# Nanobody changes against a Lactonifactor regulator protein

## Starting design and its pose

The target was the negative regulator of genetic competence, sporulation and motility from Lactonifactor, possibly a single domain of it. The binder was a nanobody of 122 residues. No binding was measured: every structure and every effect described here came out of a structure prediction model.

Target sequence: MKVEKINDSQFLWSLDKNDFVENQLKLQDFLLGTTKVQTLFQRALEMAEEDFQFQVEGYLLYCQLTEMSEEKVSFAITKKKQLAENQQLPENIIEPGQDLFLLYRFESLDDVIHASRILNGRVQVVNSLYQVDNQYYILADPDTDNEQQMNTCGIVWTEFAPLKAISRAQKAYMEEHHDCIIAEHAMETLAKL

Starting binder sequence: QVQLVESGGGLVQAGGSLRLSCAASGSISSINTMGWYRQAPGKQRELVAVISNDGDTDYADSVEGRSTISSDNAKNTVYLQLSSLKPEDTAVYYCNALEVINRPRLEWVVYWGQGTQVTVSS

Both chains are numbered sequentially from their first residue, so the nanobody numbers do not follow an antibody scheme.

In the starting pose, the binder's CDR3 supplied most of the interface. Its backbone paired with a target strand, Trp108 with target Cys63 and Val110 with target Leu61, while the Trp108 side chain lay among target Trp13, Val37, Phe41, Cys63 and Phe75. Charged residues sat around this greasy center: binder Arg45 paired with target Glu57, Arg103 with Glu147 and Arg105 with Asp99. CDR1 and CDR2 reached a neighboring target segment, where Thr33 met Gln38 and Asp56 met Thr35.

Each trial below was built on the running best, the most favorable design up to that point, and compared with it.

## Trial 1: Leu98Val and Leu106Ile

Both changes were in CDR3. Leu98 lay against target Gln38, and Leu106 against target Leu31 and Leu65. Predicted binding was unchanged, and the running best was kept. Val98 still met Gln38, while Ile106 kept Leu65, gained a backbone pairing with it and lost Leu31. The likely reason is that both replacements were greasy and similar in size to leucine.

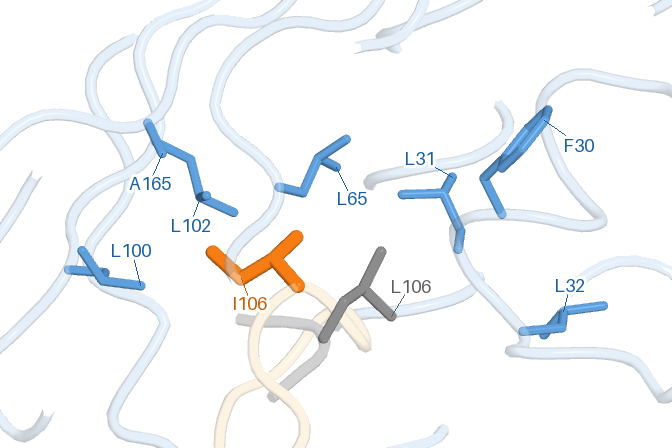
Close-up of Leu106Ile with target residues Phe30, Leu31, Leu32, Leu65, Leu100, Leu102 and Ala165; the old side chain is gray, the new one orange and the target blue. In every panel, a dashed line is a polar contact in that particular model; a bond that most other predictions lack is treated as absent in the text.

## Trial 2: Asn102Thr and Leu106Met

Asn102, in CDR3, made only slight contact with target Thr144. Leu106 again started against target Leu31 and Leu65. Predicted binding was reduced, so neither change was carried forward. The model gave no reliable placement for the new side chains. Methionine is greasy like leucine, so simple chemistry does not explain the loss, and the two changes cannot be separated.

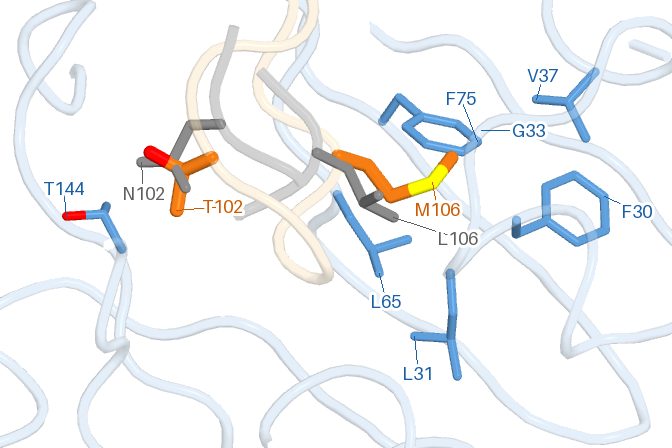
Close-up of Leu106Met and Asn102Thr with target residues Phe30, Leu31, Gly33, Val37, Leu65, Phe75 and Thr144.

## Trial 3: Trp108Phe and Val110Ile

Trp108 filled the greasy pocket described above, and Val110 lay against target Phe41 and Leu61; both also paired through their backbones with the target strand. By the score, this design was level with the running best, which stayed in place. Phe108 kept Cys63, Phe75 and the backbone pairing but lost Trp13, Val37 and Phe41. Ile110 kept all of its predecessor's contacts. Retaining an aromatic ring at 108 and a greasy branched side chain at 110 probably limited the damage.

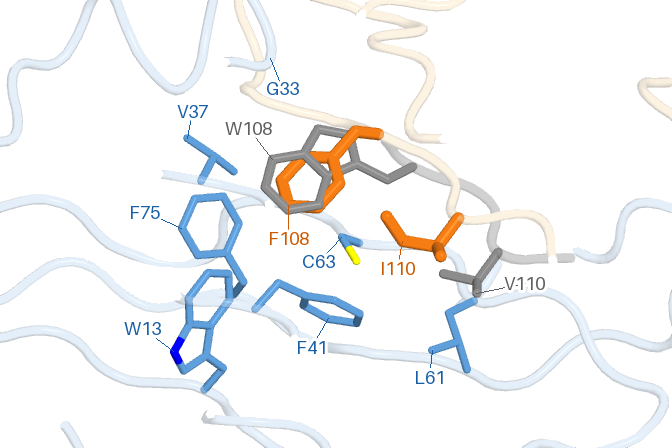
Close-up of Trp108Phe and Val110Ile with target residues Trp13, Gly33, Val37, Phe41, Leu61, Cys63 and Phe75.

## Trial 4: Asp58Glu and Trp108Gln

Asp58, in CDR2, just touched target Thr39, and Trp108 occupied the same greasy pocket as before. The paired change was predicted to destabilize the complex, and the running best was retained. No dependable pose emerged from which to read new contacts. A polar glutamine is a poor match for aromatic and aliphatic neighbors, which may account for the loss, although the part played by Glu58 was not isolated.

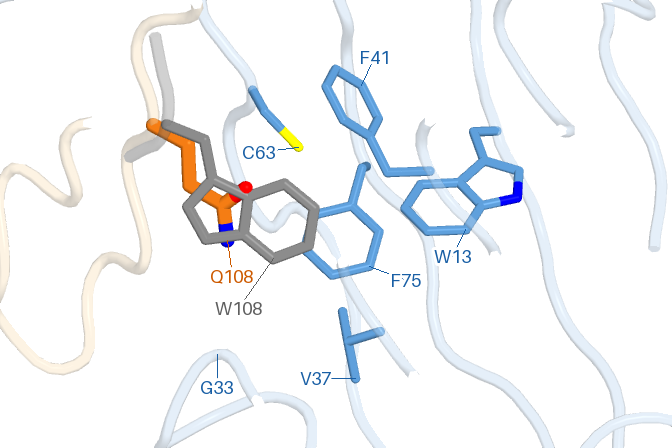
Close-up of Trp108Gln with target residues Trp13, Gly33, Val37, Phe41, Cys63 and Phe75.

## Trial 5: Tyr59Leu and Arg105Lys

Tyr59, in CDR2, had no steady contact with the target. Arg105, in CDR3, formed a salt bridge with target Asp99 and also lay against Leu100. Computed binding went neither up nor down, and the running best stood. Leu59 remained without a steady partner. Lys105 lost the salt bridge but touched Leu100 and Pro142. Keeping a positive charge near Asp99 may have softened the effect.

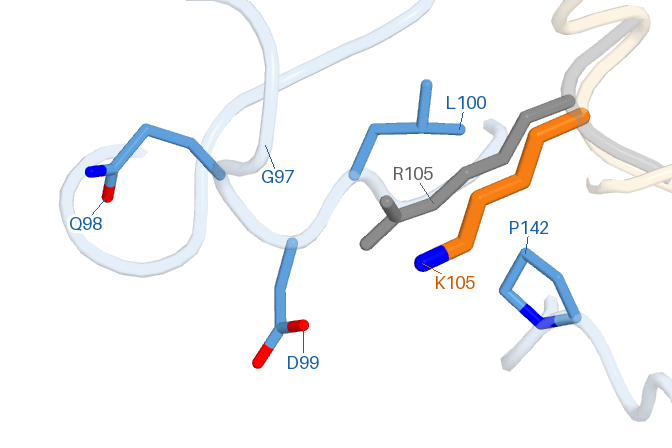
Close-up of Arg105Lys with target residues Gly97, Gln98, Asp99, Leu100 and Pro142.

## Trial 6: Leu106His and Val110Ile

Leu106 began against target Leu31 and Leu65, and Val110 against Phe41 and Leu61. The design was expected to bind about as well as the running best, which was not replaced. His106 kept both leucine contacts and added a backbone pairing with Leu65, while Ile110 again reproduced the contacts of valine. The preserved contacts probably explain the neutral result, even though histidine is more polar than leucine.

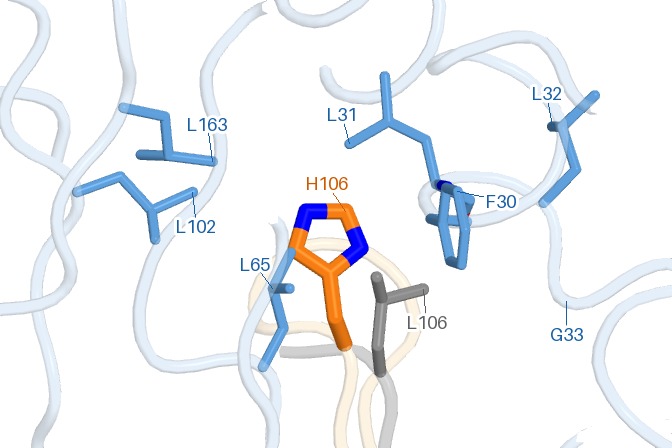
Close-up of Leu106His with target residues Phe30, Leu31, Leu32, Gly33, Leu65, Leu102 and Leu163.

## Trial 7: Glu107Arg and Val110Thr

In CDR3, the Glu107 side chain hydrogen-bonded to target Gln64, and Val110 sat against Phe41 and Leu61. The result was inferior by the score, and the running best was unaltered. The model could not place the altered residues with confidence. Reversing the charge at 107 and introducing a polar group beside greasy residues at 110 are both plausible causes; the trial does not tell them apart.

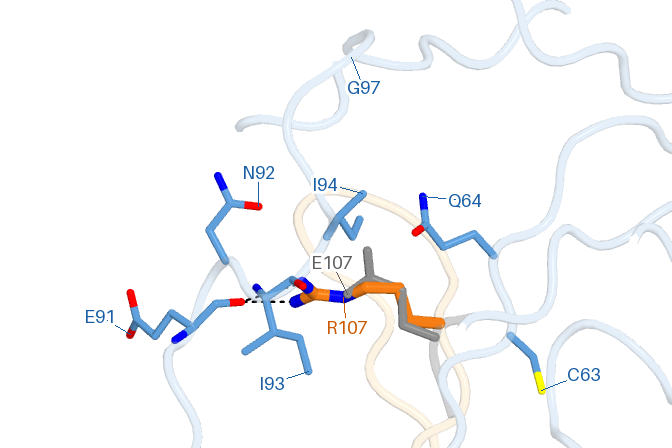
Close-up of Glu107Arg with target residues Cys63, Gln64, Glu91, Asn92, Ile93, Ile94 and Gly97.

## Trial 8: Tyr111His

Tyr111, near the end of CDR3, lay against target Leu60. Predicted binding was unchanged, and tyrosine was kept. His111 met the same leucine. One ring had replaced another, which probably sufficed for this single contact.

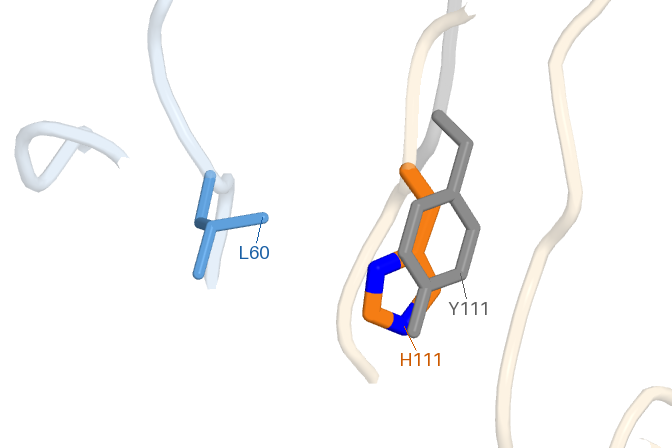
Close-up of Tyr111His with target residue Leu60.

## Trial 9: Thr33Ser and Pro104Asn

Thr33, in CDR1, touched target Gln38, and Pro104, in CDR3, touched target Glu147 and Met150. The pair was predicted to stabilize the complex by a large margin, and both changes entered the running best. The pose shifted. The Ser33 side chain now hydrogen-bonded to Gln38 and to the backbone of target Gly33, and its own backbone also bonded to Gln38. Asn104 kept only Met150. Serine's smaller size may have helped it fit close to the target, but the gain belongs to the pair and cannot be divided.

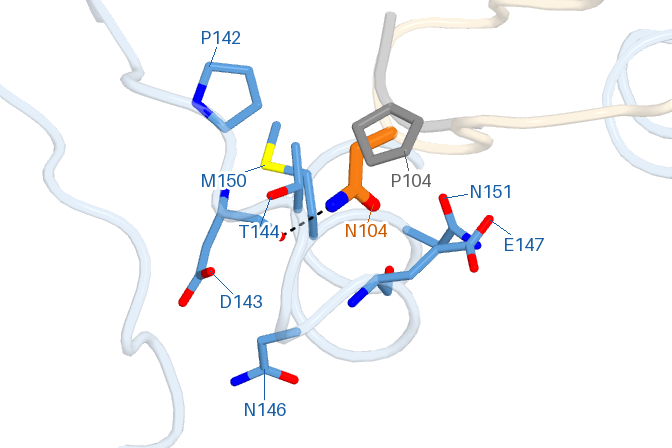
Close-up of Pro104Asn with target residues Pro142, Asp143, Thr144, Asn146, Glu147, Met150 and Asn151.

## Trial 10: Asn32Leu

In the new pose, the side chain of Asn32, in CDR1, hydrogen-bonded to the backbone of target Leu32 and lay against Leu32 and Gly33. Leucine there was expected to make a weaker binder, and asparagine was retained. Leu32 of the binder touched the same two target residues, but it could not form the side-chain hydrogen bond. That lost polar contact is the likeliest reason; nearby bonds from Ser33 and the salt bridge from Arg45 to Glu57 also disappeared.

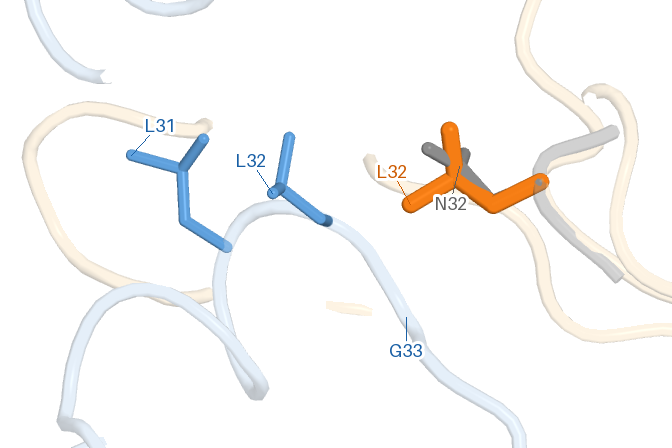
Close-up of Asn32Leu, with the old binder laid onto the new pose, and target residues Leu31, Leu32 and Gly33.

## Trial 11: Leu98Tyr

Leu98, in CDR3, was in contact with target Gln38. Computed binding went up plainly, and Tyr98 was carried forward. Its side chain hydrogen-bonded to the backbone of target Phe30 and lay against Gly33, Val37 and Gln38. A larger aromatic side chain with a polar hydroxyl could serve both the greasy and the polar parts of this site, which probably explains the gain.

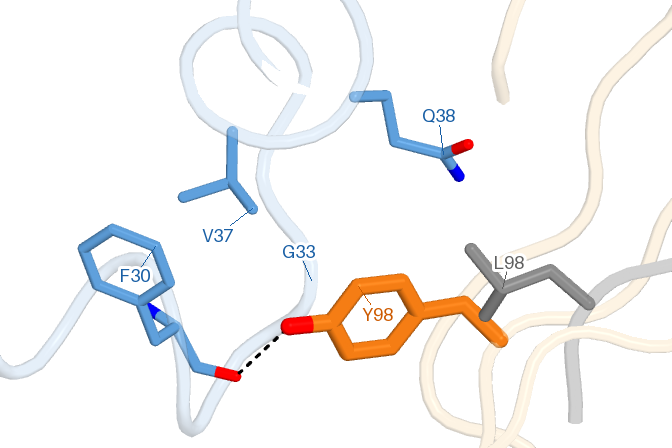
Close-up of Leu98Tyr with target residues Phe30, Gly33, Val37 and Gln38.

## Trial 12: Asp58Asn and Asn104Lys

Asp58 now hydrogen-bonded to target Thr35, and Asn104 touched target Pro142. This combination was superior by the score, a plain improvement, and both changes joined the running best. Asn58 hydrogen-bonded to Thr39 instead. Lys104 formed a salt bridge with target Asp141, paired through its backbone with Leu100 and touched Asp99 and Pro142, though it also lay near the like-charged Arg168. The new charge pairing probably contributed, but the share due to Asn58 is unknown.

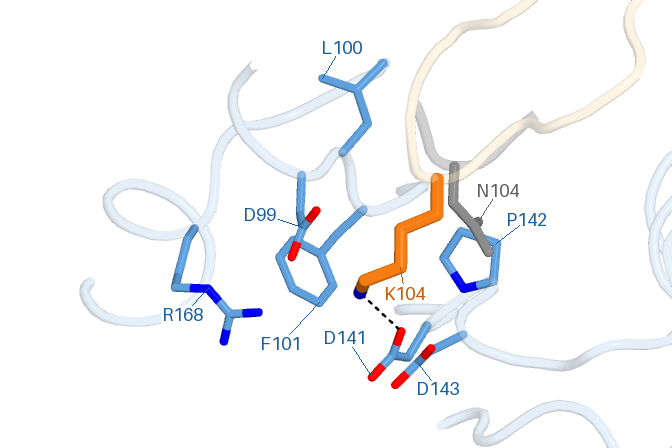
Close-up of Asn104Lys with target residues Asp99, Leu100, Phe101, Asp141, Pro142, Asp143 and Arg168.

## Trial 13: Ile101Leu and Arg105Asn

Ile101, in CDR3, lay against target Tyr62. The Arg105 side chain held a salt bridge with Asp99 and a hydrogen bond to the backbone of Gly97. Predicted binding was greatly reduced, and the running best remained. Leu101 still met Tyr62, whereas Asn105 had only a faint contact with Leu65. Losing the positive charge opposite Asp99 is a likely contributor, but the two changes were not separated.

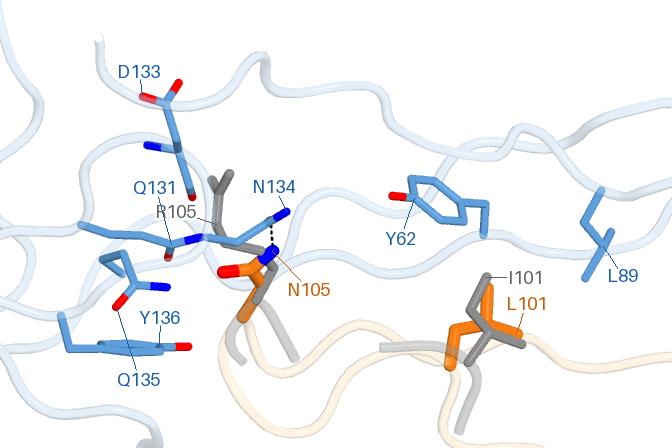
Close-up of Arg105Asn and Ile101Leu, with the old binder laid onto the new pose, and target residues Tyr62, Leu89, Gln131, Asp133, Asn134, Gln135 and Tyr136.

## Trial 14: Leu106Ala

By this stage Leu106 was buried among target Leu27, Phe30, Leu31, Leu65, Phe75 and Leu100, and it paired through its backbone with Leu65. Alanine was predicted to destabilize the complex severely, so leucine stayed. Ala106 reached only Leu31 and Leu65 and lost the backbone pairing. Its side chain was probably too small to fill the greasy space.

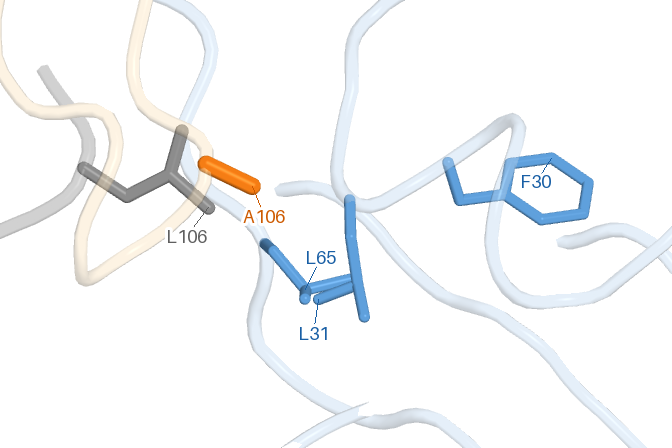
Close-up of Leu106Ala, with the old binder laid onto the new pose, and target residues Phe30, Leu31 and Leu65.

## Trial 15: Asn58Glu and Tyr98Leu

Asn58 hydrogen-bonded to target Thr39, while Tyr98 bonded to the Phe30 backbone and lay against Gly33, Val37 and Gln38. The design was expected to be a far weaker binder and was not adopted. Glu58 moved to Thr35, and Leu98 touched only Gln38. The loss of tyrosine's wider contacts probably contributed, in keeping with the gain when it was introduced alone; the effect of Glu58 remains unresolved.

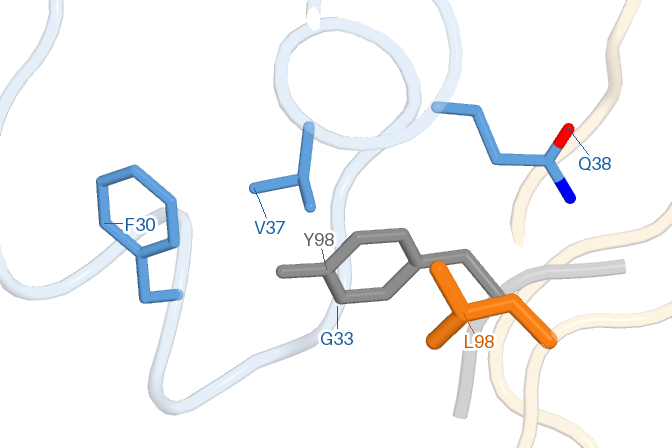
Close-up of Tyr98Leu with target residues Phe30, Gly33, Val37 and Gln38.

## Trial 16: Ser33Arg and Ser52Asn

The Ser33 side chain hydrogen-bonded to Gln38 and to the backbone of target Gly33. Ser52, in CDR2, had marginal contact with Gly33 and Thr35. Computed binding went down sharply, and both serines were retained. Arg33 touched Gln38 without either hydrogen bond, and Asn52 had no steady contact. Arginine's bulk probably suited this close site poorly, although Asn52 may have added to the loss.

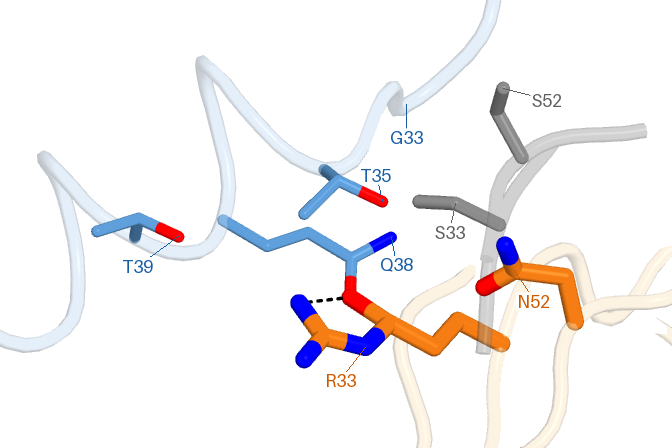
Close-up of Ser33Arg and Ser52Asn with target residues Gly33, Thr35, Gln38 and Thr39.

## Trial 17: Ile101Val

Ile101 was again the residue lying against target Tyr62. Predicted binding was reduced, and isoleucine was kept. Val101 only grazed the tyrosine. Valine's smaller side chain probably covered less of the ring.

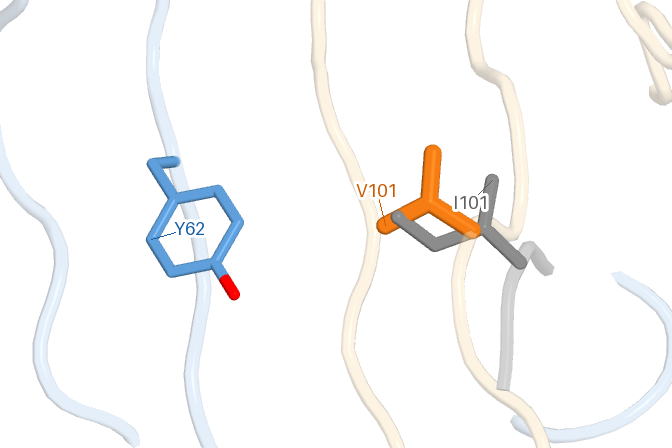
Close-up of Ile101Val with target residue Tyr62.

## Trial 18: Ser30Arg

Ser30, in CDR1, was at the margin of the interface, close to target Asn151. The score did not separate this design from the running best, and serine was retained. Arg30 lay against Gln148, a neutral residue that offered its charge no opposite partner, which may be why the extra contact brought no gain.

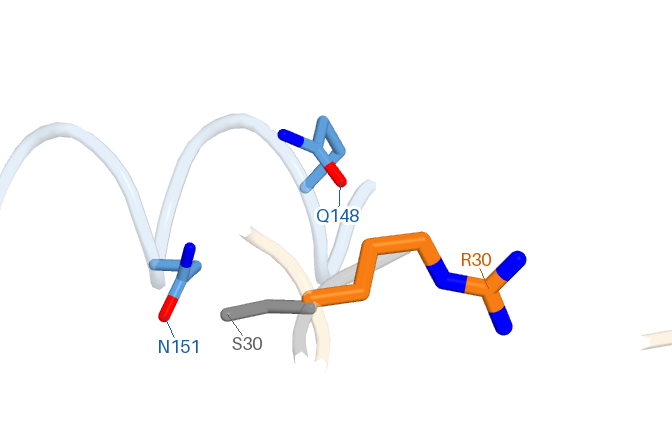
Close-up of Ser30Arg with target residues Gln148 and Asn151.

## Final design

The overall best was the design reached in trial 12, which carried Ser33, Asn58, Tyr98 and Lys104. It was expected to be a much stronger binder than the starting design, and its modelled interface was confident.

Final binder sequence: QVQLVESGGGLVQAGGSLRLSCAASGSISSINSMGWYRQAPGKQRELVAVISNDGDTNYADSVEGRSTISSDNAKNTVYLQLSSLKPEDTAVYYCNAYEVINRKRLEWVVYWGQGTQVTVSS

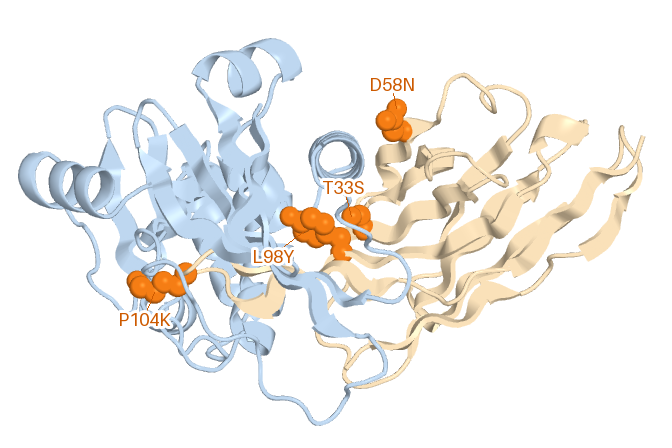
The whole final complex, with the target in pale blue, the binder in pale orange and the side chains that differ from the start shown as orange spheres.

## What this target wants from a binder

The predictions favored a CDR3 that pairs with the target strand around Leu61 and Cys63 and fills the greasy surface beside it. Position 106 needed a side chain with enough bulk: alanine alone was costly in the later pose, while isoleucine and histidine were tolerated in the earlier one, each alongside another change. An aromatic residue appeared to suit position 108, and valine or isoleucine position 110; the polar replacements at both sites failed only in combination with other changes. Isoleucine was favored at 101 over the shorter valine.

Position 98 favored tyrosine, which combined ring contacts with a hydrogen bond. In CDR1, asparagine was favored over leucine at 32, and small, polar serine appeared to suit 33, where arginine should be avoided.

Positive charge seemed useful at 104 and 105, facing Asp141 and Asp99, although Arg168 is a reason for caution near 104. Lysine at 105 was tolerated in the starting pose, whereas asparagine was part of a large predicted loss later. Asparagine at 58 belonged to the best design, but its own value was never isolated. Positions 30 and 111 tolerated the single changes tried and offered no predicted gain.